The target is a YCII-related domain-containing protein from Actinomycetes: MRYMMMHKLDESVPGNFEPTPEFMKTMGAYFEEVGRAGILVAAEGLCKSSEESARITATKGKKIITDGPFTETKELIAGFGLVEVRSKEEAVEWAKRFVDVFVEHGIDVEVDVRRVSEGPHEG

The starting binder was this nanobody, numbered sequentially along its chain: EVQLVESGGRLVRTGGSLRLSCAASGFVGDILFVGWFRQAPGKEREVVAAILIAPGLPWHADFVKGRFTISRDNAKNTVYLQMNSLKPEDTAVYYCAAVQFRGDVIEEEFTYWGQGTQVTVSS

In silico complex, binder last:
Amino acid sequence: MRYMMMHKLDESVPGNFEPTPEFMKTMGAYFEEVGRAGILVAAEGLCKSSEESARITATKGKKIITDGPFTETKELIAGFGLVEVRSKEEAVEWAKRFVDVFVEHGIDVEVDVRRVSEGPHEG
Amino acid sequence: EVQLVESGGRLVRTGGSLRLSCAASGFVGDILFVGWFRQAPGKEREVVAAILIAPGLPWHADFVKGRFTISRDNAKNTVYLQMNSLKPEDTAVYYCAAVQFRGDVIEEEFTYWGQGTQVTVSS
Repeated sequence: MRYMMMHKLDESVPGNFEPTPEFMKTMGAYFEEVGRAGILVAAEGLCKSSEESARITATKGKKIITDGPFTETKELIAGFGLVEVRSKEEAVEWAKRFVDVFVEHGIDVEVDVRRVSEGPHEG
Repeated sequence: EVQLVESGGRLVRTGGSLRLSCAASGFVGDILFVGWFRQAPGKEREVVAAILIAPGLPWHADFVKGRFTISRDNAKNTVYLQMNSLKPEDTAVYYCAAVQFRGDVIEEEFTYWGQGTQVTVSS
């Protein structure tokens, strides 16, 4: 089963989008471990919403385009990982290890683990 | 094992732009980080930028922030350094370097090096 892990960083906190070399090493070790486990389908970090972003909304049939930055600084996704694992519990365990990288470096983070809506058959 | 080849260095005027490329070949699947370094005559080599290959997490030294951008194209096994607003003090030989995960920490971060590409910024 596939799960998407989406992490959120407060864009208003100085340094949250400025990884240190030490943070880079700790995160690198995490992703090397995920890669060896053979579960990583895709992962990307995202820029702040102030960097070439837009929001498109449709309300009562009217579309509105709003350029970033967005005001919901604590709720914005800062990156995602898509993993193929056997259960939600396995996905949560990998997400907890991901959170540990931020904890080691004194960074507050929130991670949502969501199951991907699968097609009619996985095979 | 891993071979790195830089290209794109040339003479440009102050305020100009240049993109360097670092093409990787060999056992590229083990590459964890790629970094750009530079060395001017009579100076020590210094790190300019680095990128964690998966998930594409970049880092930039303070003296180039806002002017240089590291990026990668995994389909081509290539890392780029986009250099904007160039100054005479950016004149140097630029090297790309790579780290593979080895289980050891820190002292062996960049084991594979390219031959370098000359960037010259004229007034």

All structures and binding effects described here come from computational prediction, not from laboratory measurement.

The first step, L32K+L57W, came out far behind the starting design in the prediction. The binder's L32, in CDR1, had rested against target G28, while its L57, in CDR2, had sat among target P19, F23 and M24. The variant could not be placed reliably on the target. A charge or a bulky ring may have been hard to fit against these largely nonpolar surfaces, but the two effects could not be separated.

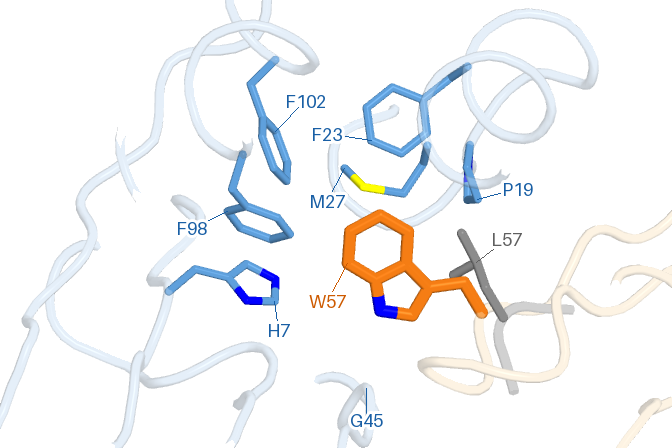
L57W, with the old side chain in gray, the new one in orange and target residues, including P19, F23 and M27, in blue. Here and below, any dashes link polar atoms that lie close in one sampled model; only those that persist from model to model count as bonds in the text.

With L52V alone, the modelled interaction got much weaker. L52 in CDR2 had lain against M27 and G28 on a target helix, and valine left the binder without a dependable docking position. Glycine has no side chain, so a partner must reach in to touch the helix there. Valine, one carbon smaller and branched near the backbone, probably fell short.

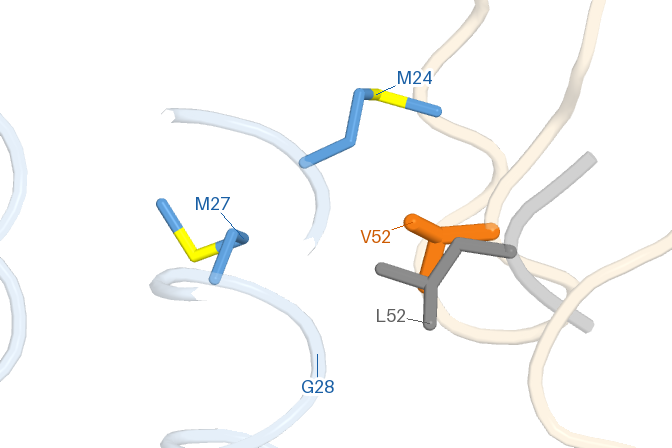
L52V beside target M24, M27 and G28.

L32Y+W59L came out behind in the prediction, leaving the starting design as the running best. The pair put a large ring where the binder's L32 had met target G28, and removed the CDR2 tryptophan that had covered target P21 and M24. No trustworthy arrangement emerged, so crowding at one site and lost coverage at the other both remained possible.

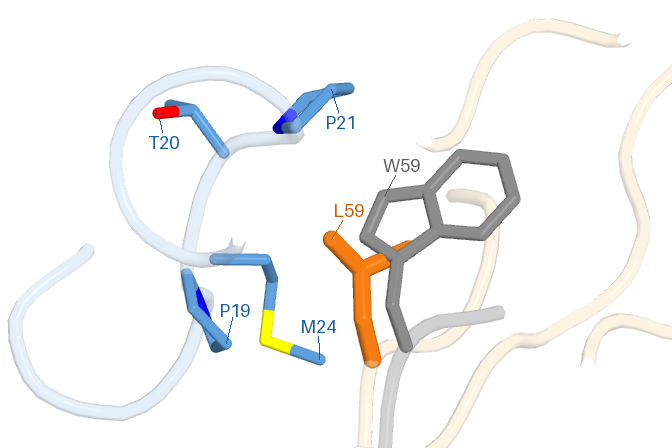
W59L with target P19, T20, P21 and M24.

F101T made the modelled interaction much stronger and became the running best. The CDR3 phenylalanine had leaned on target E32 and R36, whereas threonine only grazed E32. Meanwhile, the binder's L52 and A54 gained contact with target F31 and its L57 reached target M27, though its P55 left target E44. Taking a large hydrophobic ring away from two charged residues may have let CDR2 settle more fully onto the nonpolar patch.

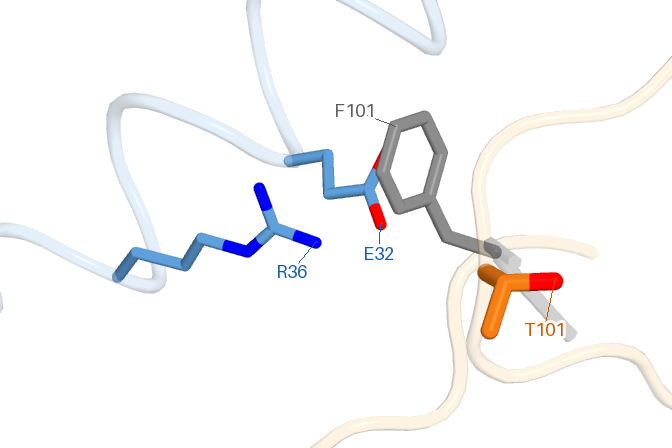
F101T next to target E32 and R36.

Further along CDR3, V105A fell far behind the running best in the prediction. Valine had touched target P21, while alanine made no lasting contact. The binder's L52 and A54 also lost target F31, and its L32 lost target E32, although its P55 and T101 gained contact with target A43 and E32, respectively. A larger side chain at 105 may help hold the whole binder at a favorable angle.

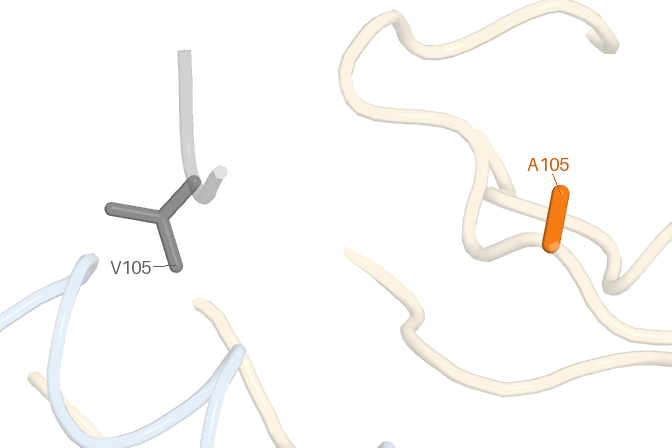
V105A, with the old binder laid onto the new pose and no target residue near enough to draw.

The modelled interaction got much weaker with F33Y+L52G+L57N. The binder's F33 had contacted target M24 and G28, and its two leucines had together covered target F23, M24, M27, G28 and F31. The variant had no convincing placement. Adding a hydroxyl, deleting a side chain and introducing an amide all reduced the hydrophobic character of this face, a likely reason for the combined result.

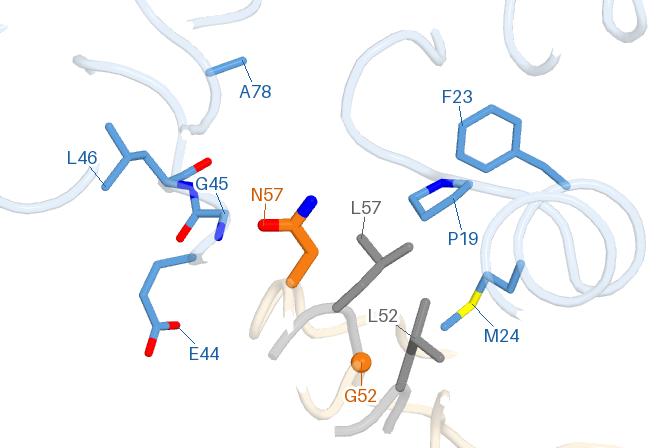
L57N and L52G, with target residues including P19, F23, M24 and E44.

L52W+T101N+G103E also landed far behind in the prediction, without a reliable bound structure. The binder's L52 had fitted against target M27, G28 and F31, while its T101 and G103 had only brushed target E32 and K25, respectively. Tryptophan may have been too large for the leucine's space, though either CDR3 replacement could have contributed.

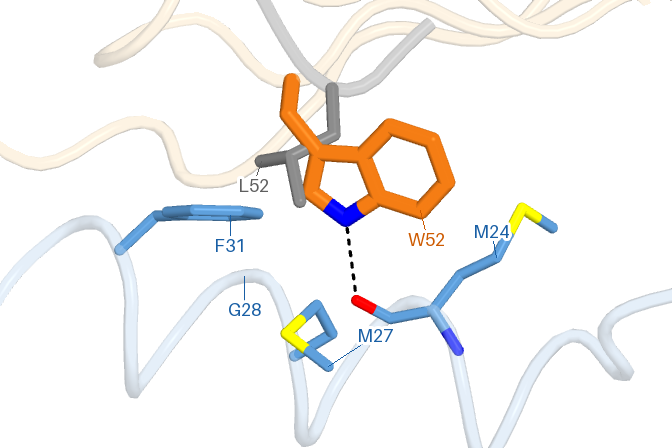
L52W among target M24, M27, G28 and F31.

P55V+Q100K+R102A came out ahead in the prediction, and all three replacements entered the running best. In CDR2, V55 kept proline's contact with target F31 and its backbone hydrogen bond to target G45, and added the target's strand residues A43 and E44. In CDR3, K100 lightly touched target E32, where glutamine had made no steady contact.

The binder's A102 gave up arginine's salt bridge to target E32 but kept the backbone hydrogen bond, and lay against target G28 as well as A29. A methyl group plausibly suited that flat stretch of helix. The binder's V105 lost its contact with target P21, and no single replacement could be credited with the net gain.

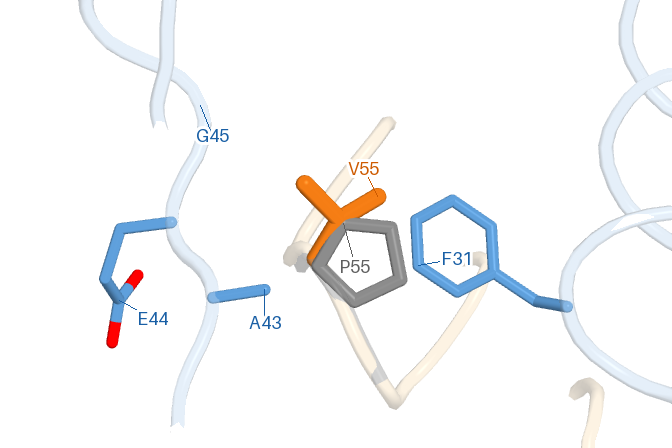
P55V alongside target F31, A43, E44 and G45.

With V55P+V105L, the modelled interaction got stronger again, and this design became the running best. The restored proline let go of target A43 and E44 while keeping F31 and the backbone bond to G45. The binder's L105 sat firmly against target M24, which valine had only skimmed. Leucine's longer reach toward the methionine is an appealing explanation, although the two replacements were not tried separately.

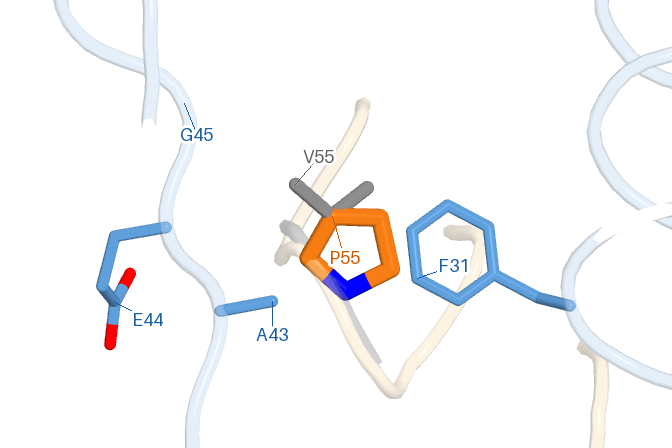
V55P facing target F31, A43, E44 and G45.

The prediction put L52T+P58L+T101N behind the running best. The binder's T52 lost leucine's contacts with target M27, G28 and F31 and merely brushed M24. Its L58, like the proline before it, hardly reached target P19 and M24, and its N101 added a hydrogen bond to target E32. Among other shifts in both directions, the binder's L32 lost target G28 and framework R72 lost a hydrogen bond to target A43. The gains apparently did not make up for the lost central packing.

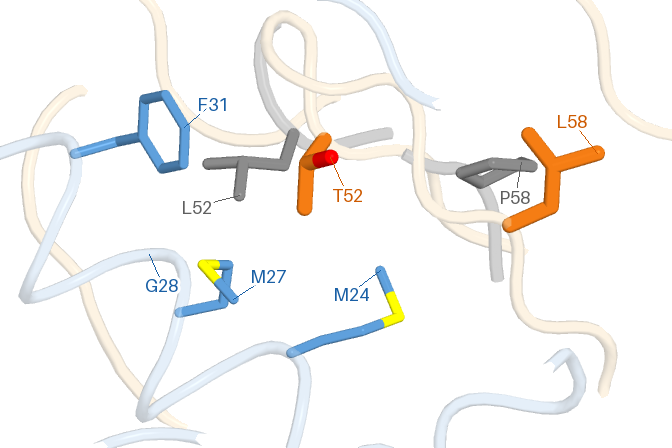
L52T and P58L with target M24, M27, G28 and F31.

L32T+L52Y+L57V left the modelled interaction much weaker. The three binder leucines had spanned the site from target P19 and F23 to F31 and E32, and without them no credible complex was predicted. Two side chains shrank while the central one grew, which probably spoiled the match in shape to the helix.

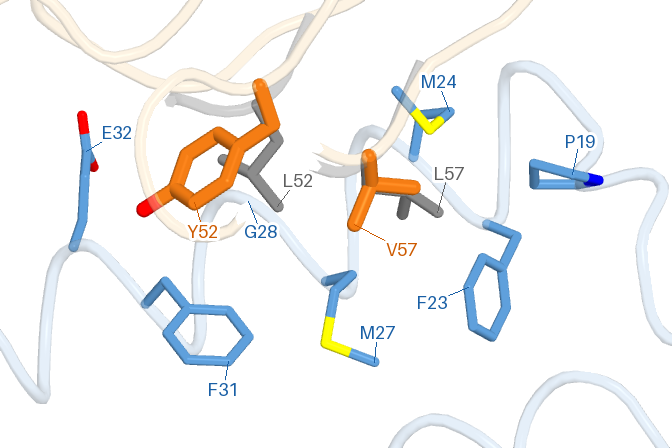
L52Y and L57V near target residues including F23, M24, M27 and F31.

On its own, L52P came out far behind in the prediction. Proline made only glancing contact with target M24, in place of leucine's hold on M27, G28 and F31. The binder's P55 lost its backbone bond to target G45 while gaining A43 and E44, and its L57 traded target F23 for F17. Proline's short reach and constrained backbone may together have displaced the loop.

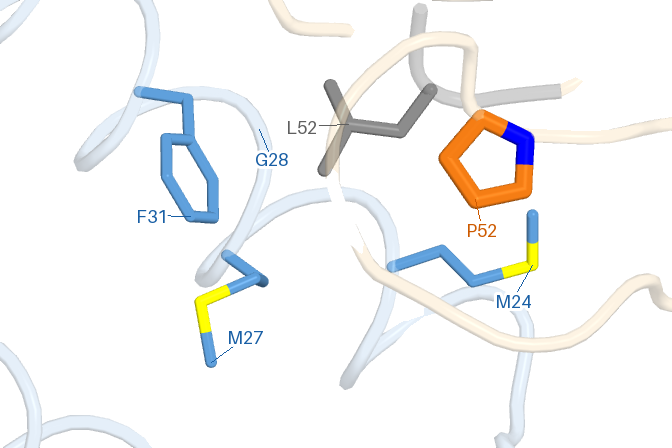
L52P beside target M24, M27, G28 and F31.

The modelled interaction got weaker with W59A+G103S+L105F. The binder's A59 still met target M24 but no longer covered P21. Its S103 lost glycine's faint touch on target K25, its F105 contacted target M24 as leucine had, and its A102 slipped off target G28. Tryptophan's broad ring stacks well on proline, so losing it was a plausible cost, though not one this step isolated.

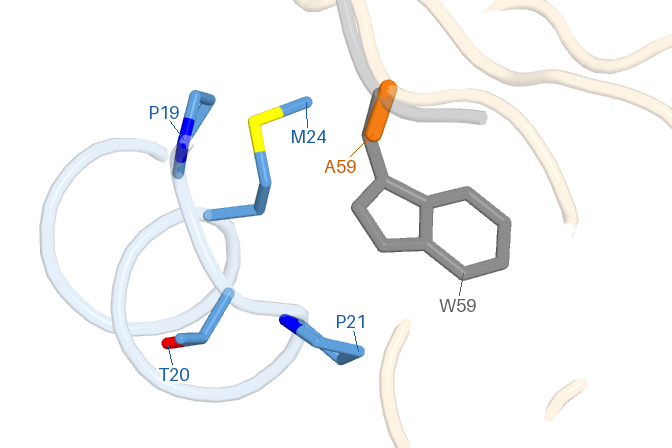
W59A next to target P19, T20, P21 and M24.

L57Y+A102N+L105Y ended up far behind in the prediction. The binder's Y57 kept target F23 and M24 and exchanged P19 for M27 and G45. Its N102 retained alanine's contacts and added packing and a hydrogen bond to the backbone of target K25. Its Y105 stayed on target M24, while its T101 lost target E32. These contacts did not explain so large a drop.

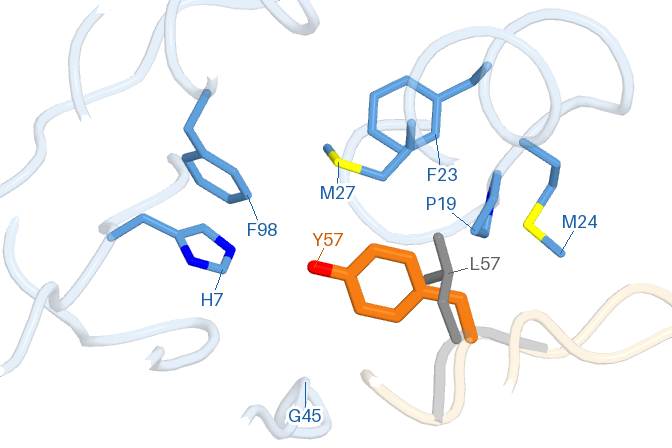
L57Y among target residues including P19, F23, M24, M27 and G45.

P55T+T101V came out about level in the prediction and was not carried forward. The binder's T55 preserved both the contact with target F31 and the bond to target G45, which runs between backbones and needs no particular side chain. Its V101 lay against target E32 as the similarly shaped threonine had, suggesting that the hydroxyl mattered little. Nearby, the binder's L52 lost contact with target G28.

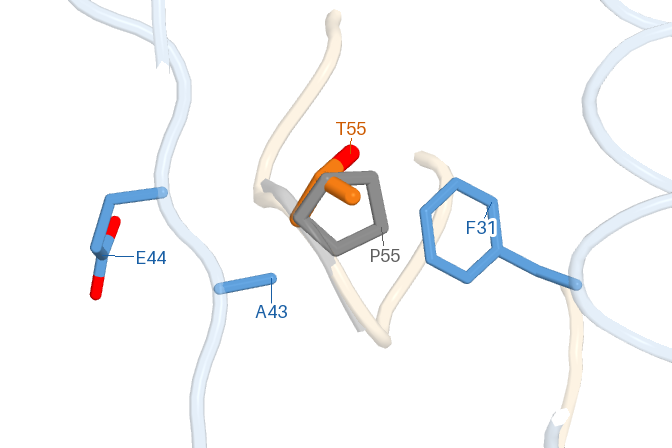
P55T with target F31, A43 and E44.

After A102H, the modelled interaction was essentially unchanged, so alanine stayed. Histidine kept the contacts with target G28 and A29 and the backbone hydrogen bond to E32, and added a further hydrogen bond to that glutamate. Such a bond may bring little when both partners could bond to water instead.

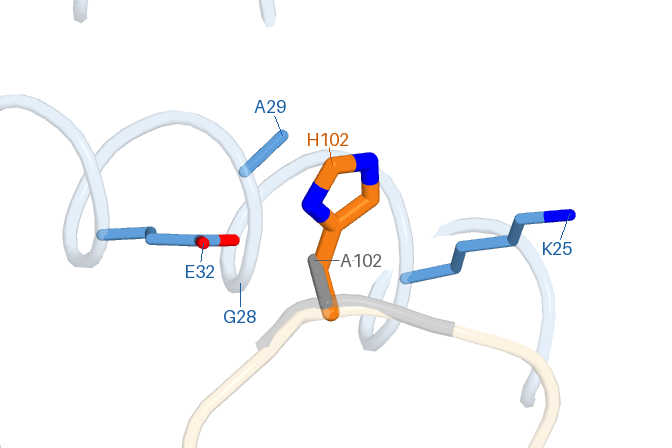
A102H beside target K25, G28, A29 and E32.

D30N+P55T+K100R roughly tied with the running best in the prediction and did not replace it. In CDR1, N30 just reached target G35, where aspartate had no stable contact, and in CDR3, R100 grazed target E32 as lysine had. The binder's T55 again reproduced proline's contacts. Its L52 lost target M27 and G28, so the contacts did not fully account for the even result.

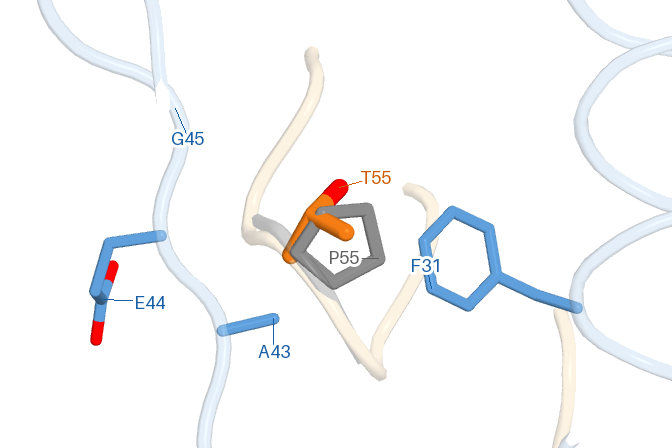
P55T near target F31, A43, E44 and G45.

The best design overall came from the ninth step. It differed from the start by Q100K+F101T+R102A+V105L and came out far ahead of it in the prediction, with a confidently modelled interface. Its sequence was: EVQLVESGGRLVRTGGSLRLSCAASGFVGDILFVGWFRQAPGKEREVVAAILIAPGLPWHADFVKGRFTISRDNAKNTVYLQMNSLKPEDTAVYYCAAVKTAGDLIEEEFTYWGQGTQVTVSS

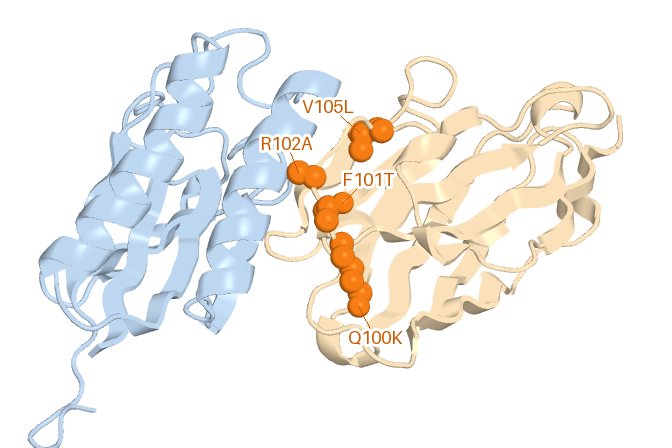
The whole final complex, with the target in pale blue, the binder in pale orange and side chains that differ from the start as orange spheres.

Against this target, the predictions favored a closely fitted hydrophobic surface over target M24, M27, G28 and F31. The clearest preference was for leucine at binder position 52: valine and proline each caused a large drop, and every combination that replaced it fell behind. Around it, the binder's L32, F33, L57 and W59 extended the coverage from target P19 to E32, although these were changed only in combinations. Binder position 105 did best with a medium-sized hydrophobic side chain, as in leucine against target M24, and poorly with alanine.

Near target G28, A29 and E32, compact side chains were enough: threonine or valine at binder position 101, and alanine at 102, where histidine did about as well. Position 55 accepted proline, threonine or valine, each keeping the backbone bond to target G45. Salt bridges from binder R72 to target E44 and from binder D104 to target K25 completed the modelled interface, but neither binder residue was varied. Overall, the predictions favored preserving the leucine-rich center, keeping phenylalanine out of position 101, and not giving up nonpolar packing for an extra hydrogen bond.